The starting design was an 88-residue minibinder whose first and third helices lay against a DUF6950 domain-containing protein from Haematobacter.

Target: MNRQMMLFDYIAAVWSRPMDDGHDCARFADDWYRAVHGESLMPFNYRSQGRALARLRKMGFADHVAYLATRLEECPVALGQVGDIAAVPGQQYPALGIVQGEGIYAPMPTGKIVVPLTAAERMFRL

Starting binder: DEREERARRERAFVEAWTAIDDVFLEAIRKFKKRAEGKPPTEEDFEEVRKKMEDKLSEYAPYLSEEDKRRLERIIRSRVNILKNYFAQ

Predicted complex (target, then binder):
């Protein structure tokens, strides 16, 4: 199964799921990474979004994007490919989205949205 | 002003694309259930295309001509993906 089909299968399964303690922007991206690679980018447990960020800060990372930069190859935004993980603007801190082509699937409190590729501030090769 | 108009057009584009993909992803979920015993027909794919086009029509008054054409191409691409995914 090619990566585009894997992505649409994944997104279809989580599309309507609201953000909660088991499904936040970090888990949205990490569950996708795990679906492709069989292992987690963020192999640590936490009970809520706030605890995930606090855990990362104790490890010396300002946010999820700083952590991802040590785990994945960063690439220019314009070169993002299907499945790549993008940092997009968020309210309190950057959100993580997944490239689907010309657009990015990004998490919102009530579900997911599509934003254009040009909304990304940073891009990480899956 | 031009800044506010640009932001409004961008919001409409995001909302329209999200609405189109909502239809697309729902179709994937539905067809996966049906594919366990009955593949989708051409009529099923046309129903999905029409739903996507209805969503685009809902936002059309707020979209530039360029953005409308872009979303029309996206709809065509989405329908082709469904056919390729679920064709035997």

The structures here were computed, and every outcome reflects a prediction rather than a measured affinity.

The binder's first helix spanned two target surfaces. Trp17, Thr18 and Asp21 met a patch of strands carrying the target's Tyr105 and Val114, while Asp22, Phe24, Leu25, Ile28, Arg29 and Lys32 followed a target helix bearing Phe8, Asp9, Ala12 and Trp15. From the binder's third helix, Arg70 paired with target Glu102, Ile81 leaned on target Phe8, and Tyr85 met target Met5 and Asp9. Each candidate carried binder substitutions made on the incumbent, the best design up to that point.

Relative to the starting design, Thr18Ile with Arg70Ala made the predicted interaction much weaker. Thr18 had hydrogen-bonded to the target backbone at Val114, which isoleucine, lacking a hydroxyl, did not. Alanine gave up the salt bridge to target Glu102. New polar contacts from binder Asp22 and Arg78 apparently could not compensate.

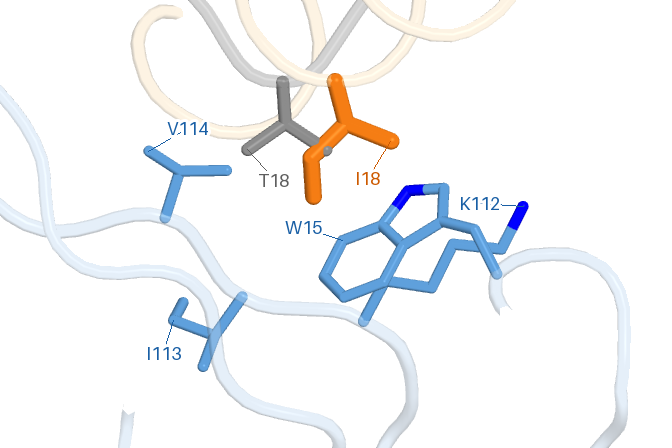
Thr18Ile beside target Trp15, Lys112, Ile113 and Val114, with the old side chain gray, the new one orange and target residues blue. Throughout, dashed lines are the polar contacts of just the one model drawn; the discussion ignores those that don't recur across predictions.

With Arg78Leu and Ile81His, both in the third helix, predicted binding fell sharply. Arg78 had only grazed the target, while Ile81 had rested on target Phe8. A more polar histidine may have suited that ring poorly, but the candidate could not be placed reliably enough to tell.

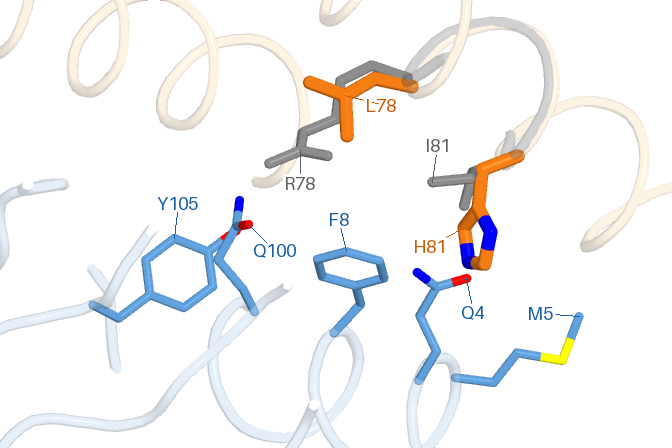
Arg78Leu and Ile81His overlaid on the incumbent's pose, near target Met5, Phe8 and Tyr105.

The Phe24Ala and Arg29Asn candidate looked like a long step backward in the model. Asparagine kept the hydrogen bond to the target's Ala12 backbone, though not the packing there. Alanine no longer reached target Phe8, and removing a ring-to-ring contact was a plausible cost.

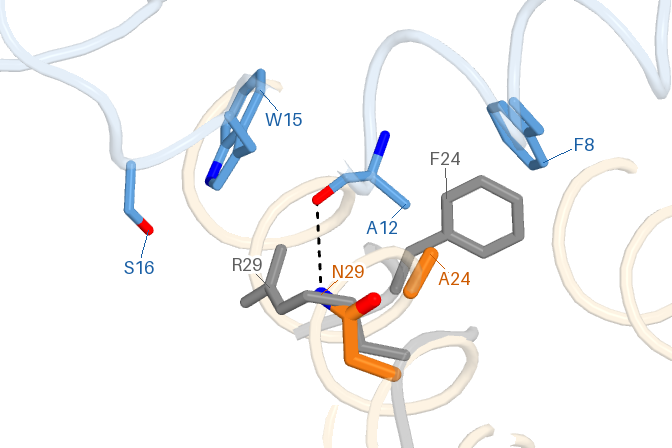
Phe24Ala and Arg29Asn with target Phe8, Ala12, Trp15 and Ser16.

If Asp22Ile and Phe24Glu were made, binding would probably be badly compromised. No trustworthy pose emerged. Isoleucine could not supply Asp22's hydrogen bond to target Trp15, and glutamate would bring a charge up to nonpolar target Phe8, so either might have been responsible.

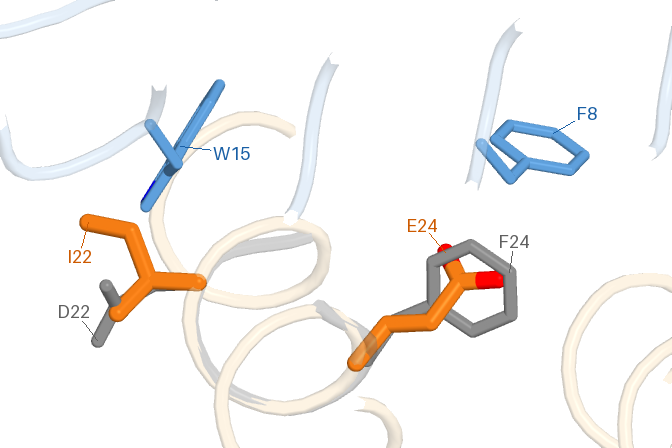
Asp22Ile and Phe24Glu superposed on the incumbent's pose, beside target Phe8 and Trp15.

Phe13Trp together with Ile81Tyr improved predicted affinity. In the first helix, Phe13 had made no lasting contact, whereas the larger tryptophan reached target Pro116. Tyr81 kept target Phe8 and added Met5. Binder Val14 also settled onto target Val115 and Pro116, and binder Arg78 onto Phe8. Broader packing at both ends of the site likely helped, and this candidate became the incumbent.

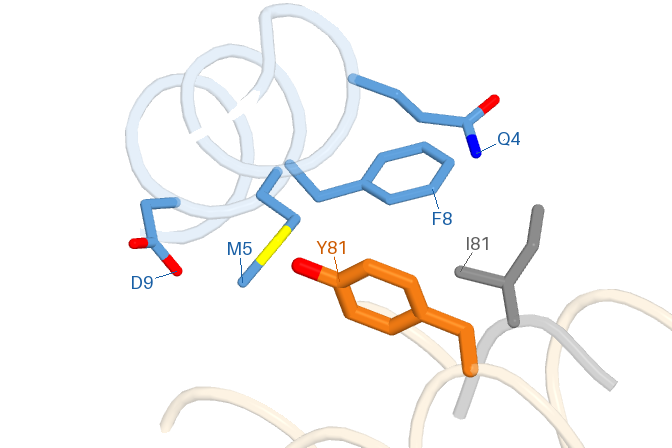
Ile81Tyr among target Gln4, Met5, Phe8 and Asp9.

Against that incumbent, Leu25Phe with Gly37Ser strengthened the modelled interaction. Leu25 had covered target Ile11, Ala12 and Trp15; phenylalanine held these and added Phe8 and Tyr105, bridging the target's helix and strands. Binder position 37, in a loop, stayed off the interface, so the ring was the likelier contributor. Both substitutions were carried forward into the new incumbent, which served as the next reference.

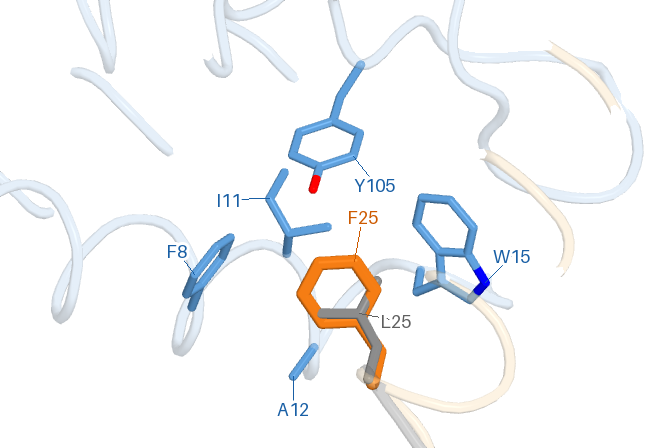
Leu25Phe with target Phe8, Ile11, Ala12, Trp15 and Tyr105.

For Val14His and Tyr81Gln, computed binding went down. Val14 had lain across target Val114, Val115 and Pro116, but histidine touched only the proline. Glutamine retained target Phe8 and let go of Met5. Both put more polar groups on nonpolar surfaces, which may explain the decline.

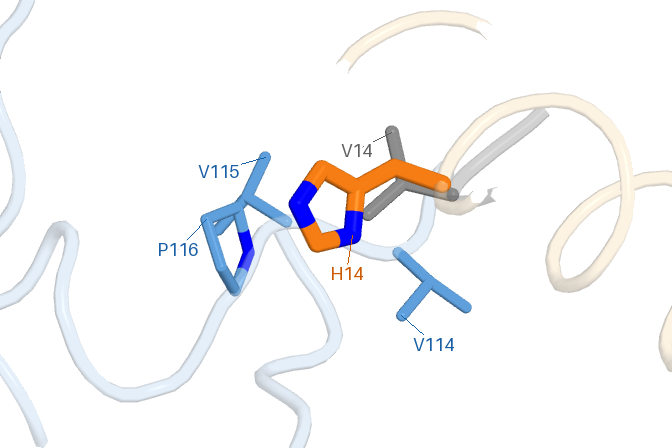
Val14His next to target Val114, Val115 and Pro116.

Asp21Asn with Phe25Ile was modelled as a major setback. Asparagine preserved the hydrogen bond to target Tyr105, although without the charge. Isoleucine lost the ring's reach to target Phe8 and Tyr105, suggesting that a shorter, branched side chain filled this space poorly.

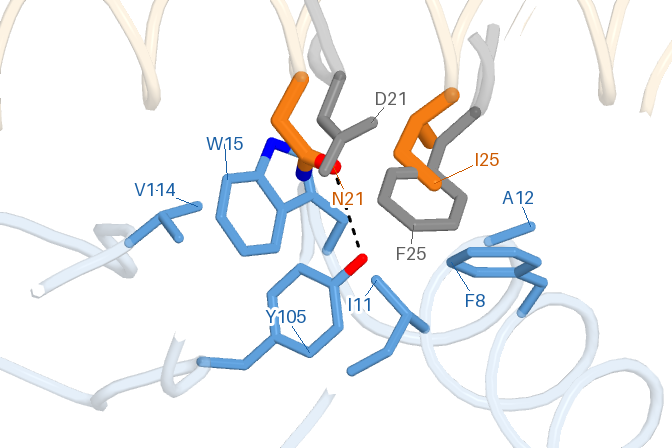
Asp21Asn and Phe25Ile amid target Phe8, Trp15, Tyr105 and Val114.

Making Trp17Tyr and Phe25Met would be expected to impair binding. Tyrosine kept target Val114 but lacked tryptophan's span to Glu102 and Gly103. Flexible methionine reproduced most of Phe25's contacts, missing target Phe8. Each replacement thus covered less of the target.

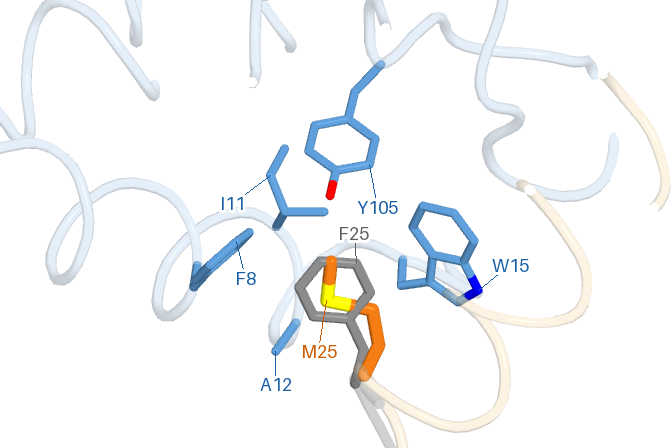
Phe25Met with target Phe8, Ile11, Ala12, Trp15 and Tyr105.

Arg78Pro and Tyr81Phe greatly weakened predicted affinity. Both original residues had packed against target Phe8, and the candidate had no dependable pose. Proline lacks the backbone NH that a helix needs, so distortion of the third helix was a reasonable suspicion.

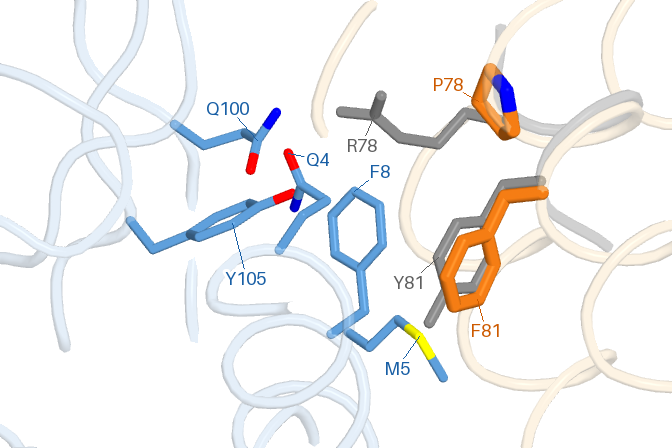
Arg78Pro and Tyr81Phe placed on the incumbent's pose, near target Met5, Phe8 and Tyr105.

Compared with the incumbent, Phe24Leu plus Tyr81Phe gave a far weaker computed interaction. Leu24 still met target Phe8, and Phe81 still met target Met5 and Phe8. Binder Arg29 stopped packing on target Ala12, but the contacts did little to explain so large a drop.

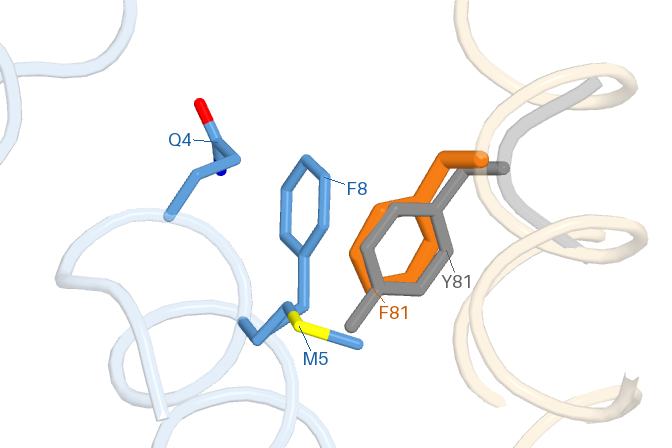
Tyr81Phe beside target Gln4, Met5 and Phe8.

Under Phe24Ile and Tyr85Leu, predicted binding dropped steeply. Neither new residue held a stable contact: position 24 left target Phe8, and position 85 lost both target Met5 and the hydroxyl that had bonded to Asp9. Binder Asp21 and Phe25 also stopped packing on target Tyr105, suggesting that the whole binder had shifted.

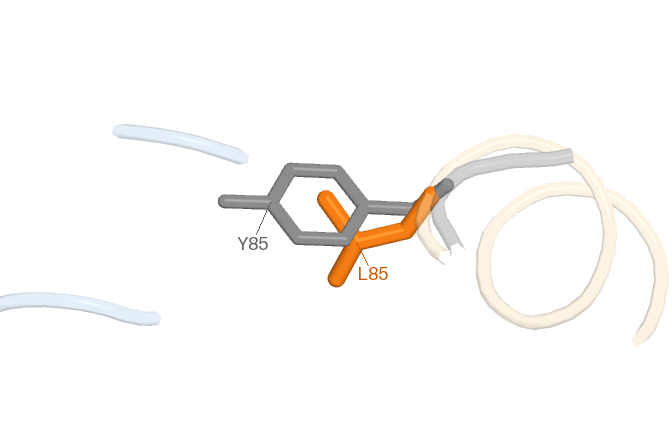
Tyr85Leu with the old binder laid onto the new pose, and no target residue close enough to draw.

The Trp17Asp and Asp21Asn candidate looked like a step backward computationally. Asn21 again kept the hydrogen bond to target Tyr105. Asp17 touched only target Val114, and its negative charge was probably ill suited to a spot near target Glu102.

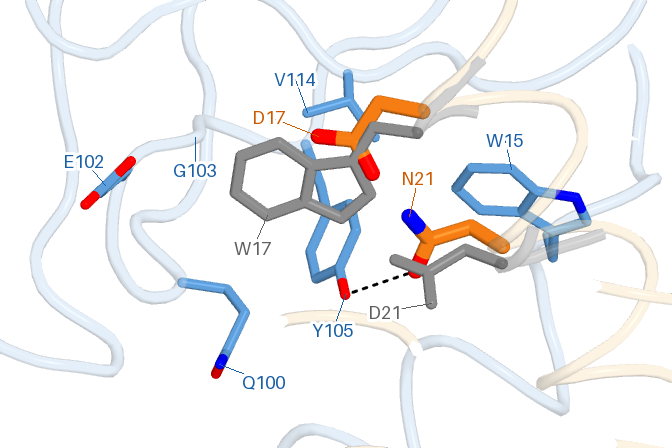
Trp17Asp and Asp21Asn with target Trp15, Glu102, Gly103, Tyr105 and Val114.

With Trp17Ile and Tyr81Glu in place, binding would likely suffer heavily. Isoleucine retained only target Val114, and glutamate only target Phe8. As with the other replacements of Trp17, binder Val14 came off target Val115 and Pro116, hinting that the tryptophan helped seat this end of the helix.

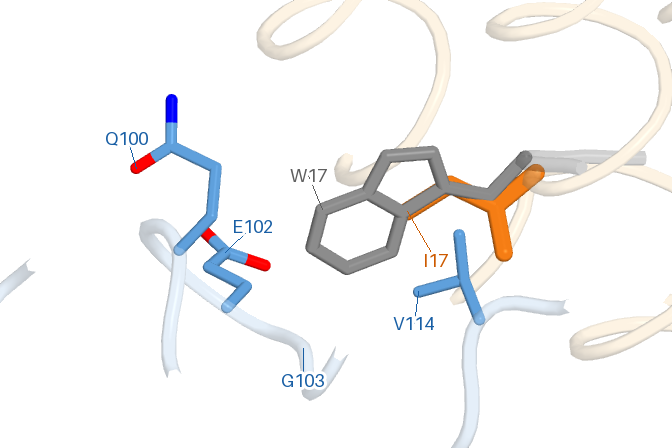
Trp17Ile near target Gln100, Glu102, Gly103 and Val114.

Val14Ala and Arg29His left predicted affinity about where it was, and the incumbent stood. Alanine lost target Val114 but still touched Val115 and Pro116. Histidine stopped packing on target Ala12 yet kept the hydrogen bond to its backbone. Both positions seemed to allow some latitude.

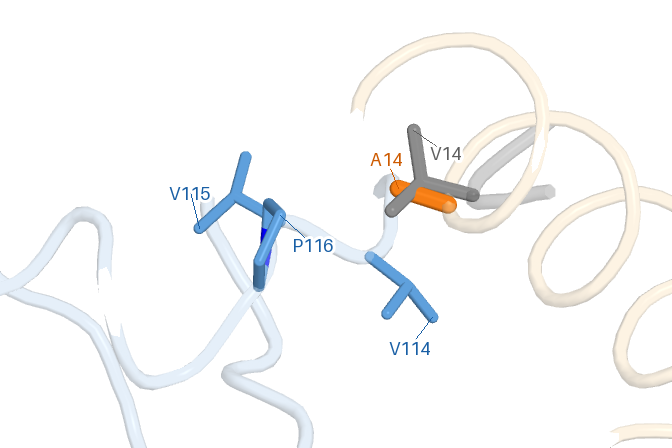
Val14Ala facing target Val114, Val115 and Pro116.

Next to the incumbent, Phe24Met with Lys32Glu made the modelled interaction much weaker. Methionine still touched target Phe8, but the charge reversal removed the salt bridge to target Asp9 and could have repelled it. Binder Arg29 also lost its hold on target Ala12.

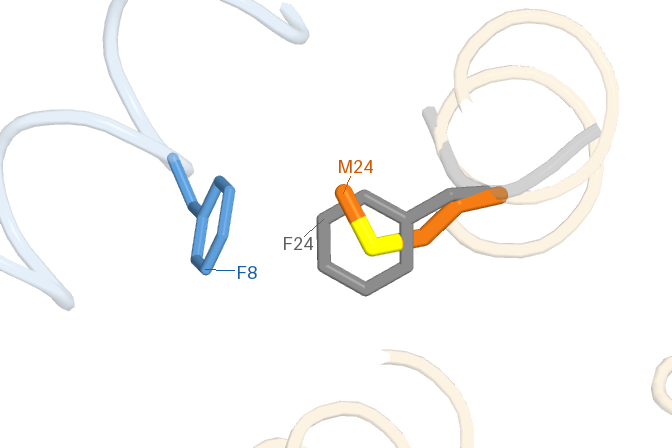
Phe24Met beside target Phe8.

On introducing Asp21Trp and Lys32His, computed binding fell a long way, and no credible pose was found. Tryptophan may have been too bulky for Asp21's place by target Trp15 and Tyr105. Histidine, short and mostly neutral, was also an unlikely stand-in for lysine opposite target Asp9.

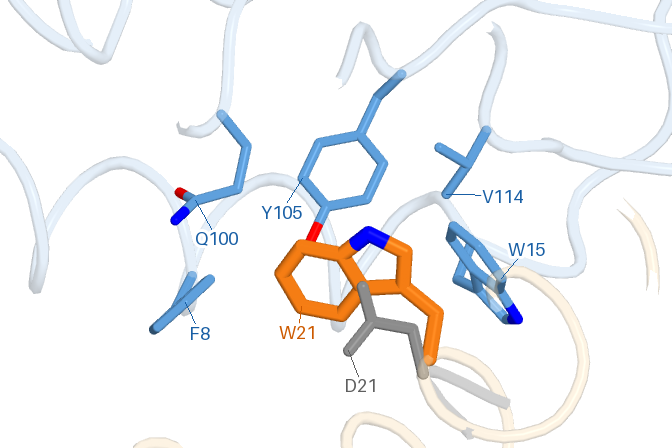
Asp21Trp overlaid on the incumbent's pose, among target Phe8, Trp15, Tyr105 and Val114.

Val14Lys with Tyr85Leu came out as a step back in the prediction. Lysine kept target Val115 and Pro116 but lost Val114, much as alanine had. Leucine only brushed target Met5 and could not hydrogen-bond to Asp9, making position 85 the more likely source of the loss.

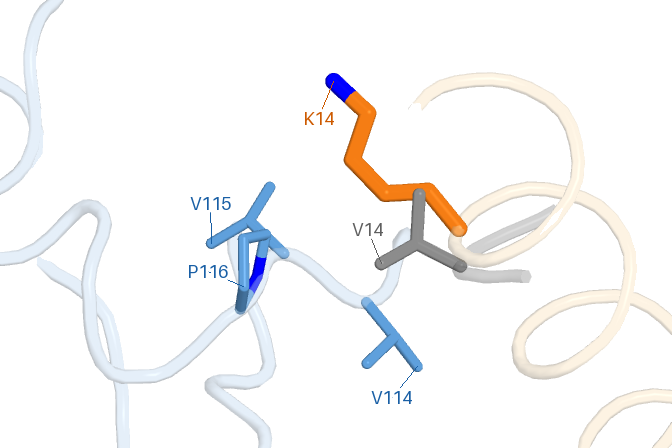
Val14Lys with target Val114, Val115 and Pro116.

The best design overall carried Phe13Trp, Leu25Phe, Gly37Ser and Ile81Tyr. Its interface was modelled with confidence, and its predicted binding was far better than that of the start.

Final binder: DEREERARRERAWVEAWTAIDDVFFEAIRKFKKRAESKPPTEEDFEEVRKKMEDKLSEYAPYLSEEDKRRLERIIRSRVNYLKNYFAQ

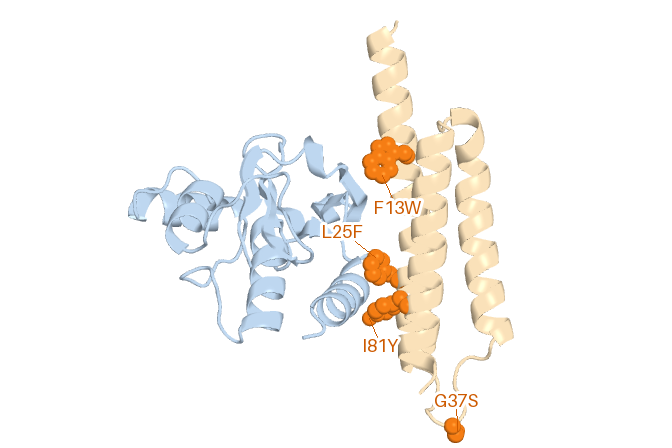
The whole final complex, with the target pale blue, the binder pale orange and side chains that differ from the start as orange spheres.

Because substitutions came in pairs, the preferences at individual positions remained inferences. The predictions favored aromatic binder side chains around target Phe8: Phe24, Phe25 reaching across to the target's Trp15 and Tyr105, and Tyr81 extending to its Met5. Every candidate that replaced Phe24 fared far worse, even when the replacement was hydrophobic. Over the target's strands, they favored Trp17 on Val114 and Gly103, Trp13 on Pro116, and a small nonpolar residue at binder position 14.

Around this packing, the favored design kept short polar side chains: Thr18 for the target's Val114 backbone, Asp21 for its Tyr105 and Asp22 for its Trp15. Binder Lys32 and Tyr85 served target Asp9, binder Arg70 served target Glu102, and position 29 offered a hydrogen bond to the target's Ala12 backbone, from arginine or histidine. The predictions argued against shrinking the aromatic residues, placing acids beside target Phe8, Asp9 or Glu102, crowding binder position 21, or putting proline in the third helix.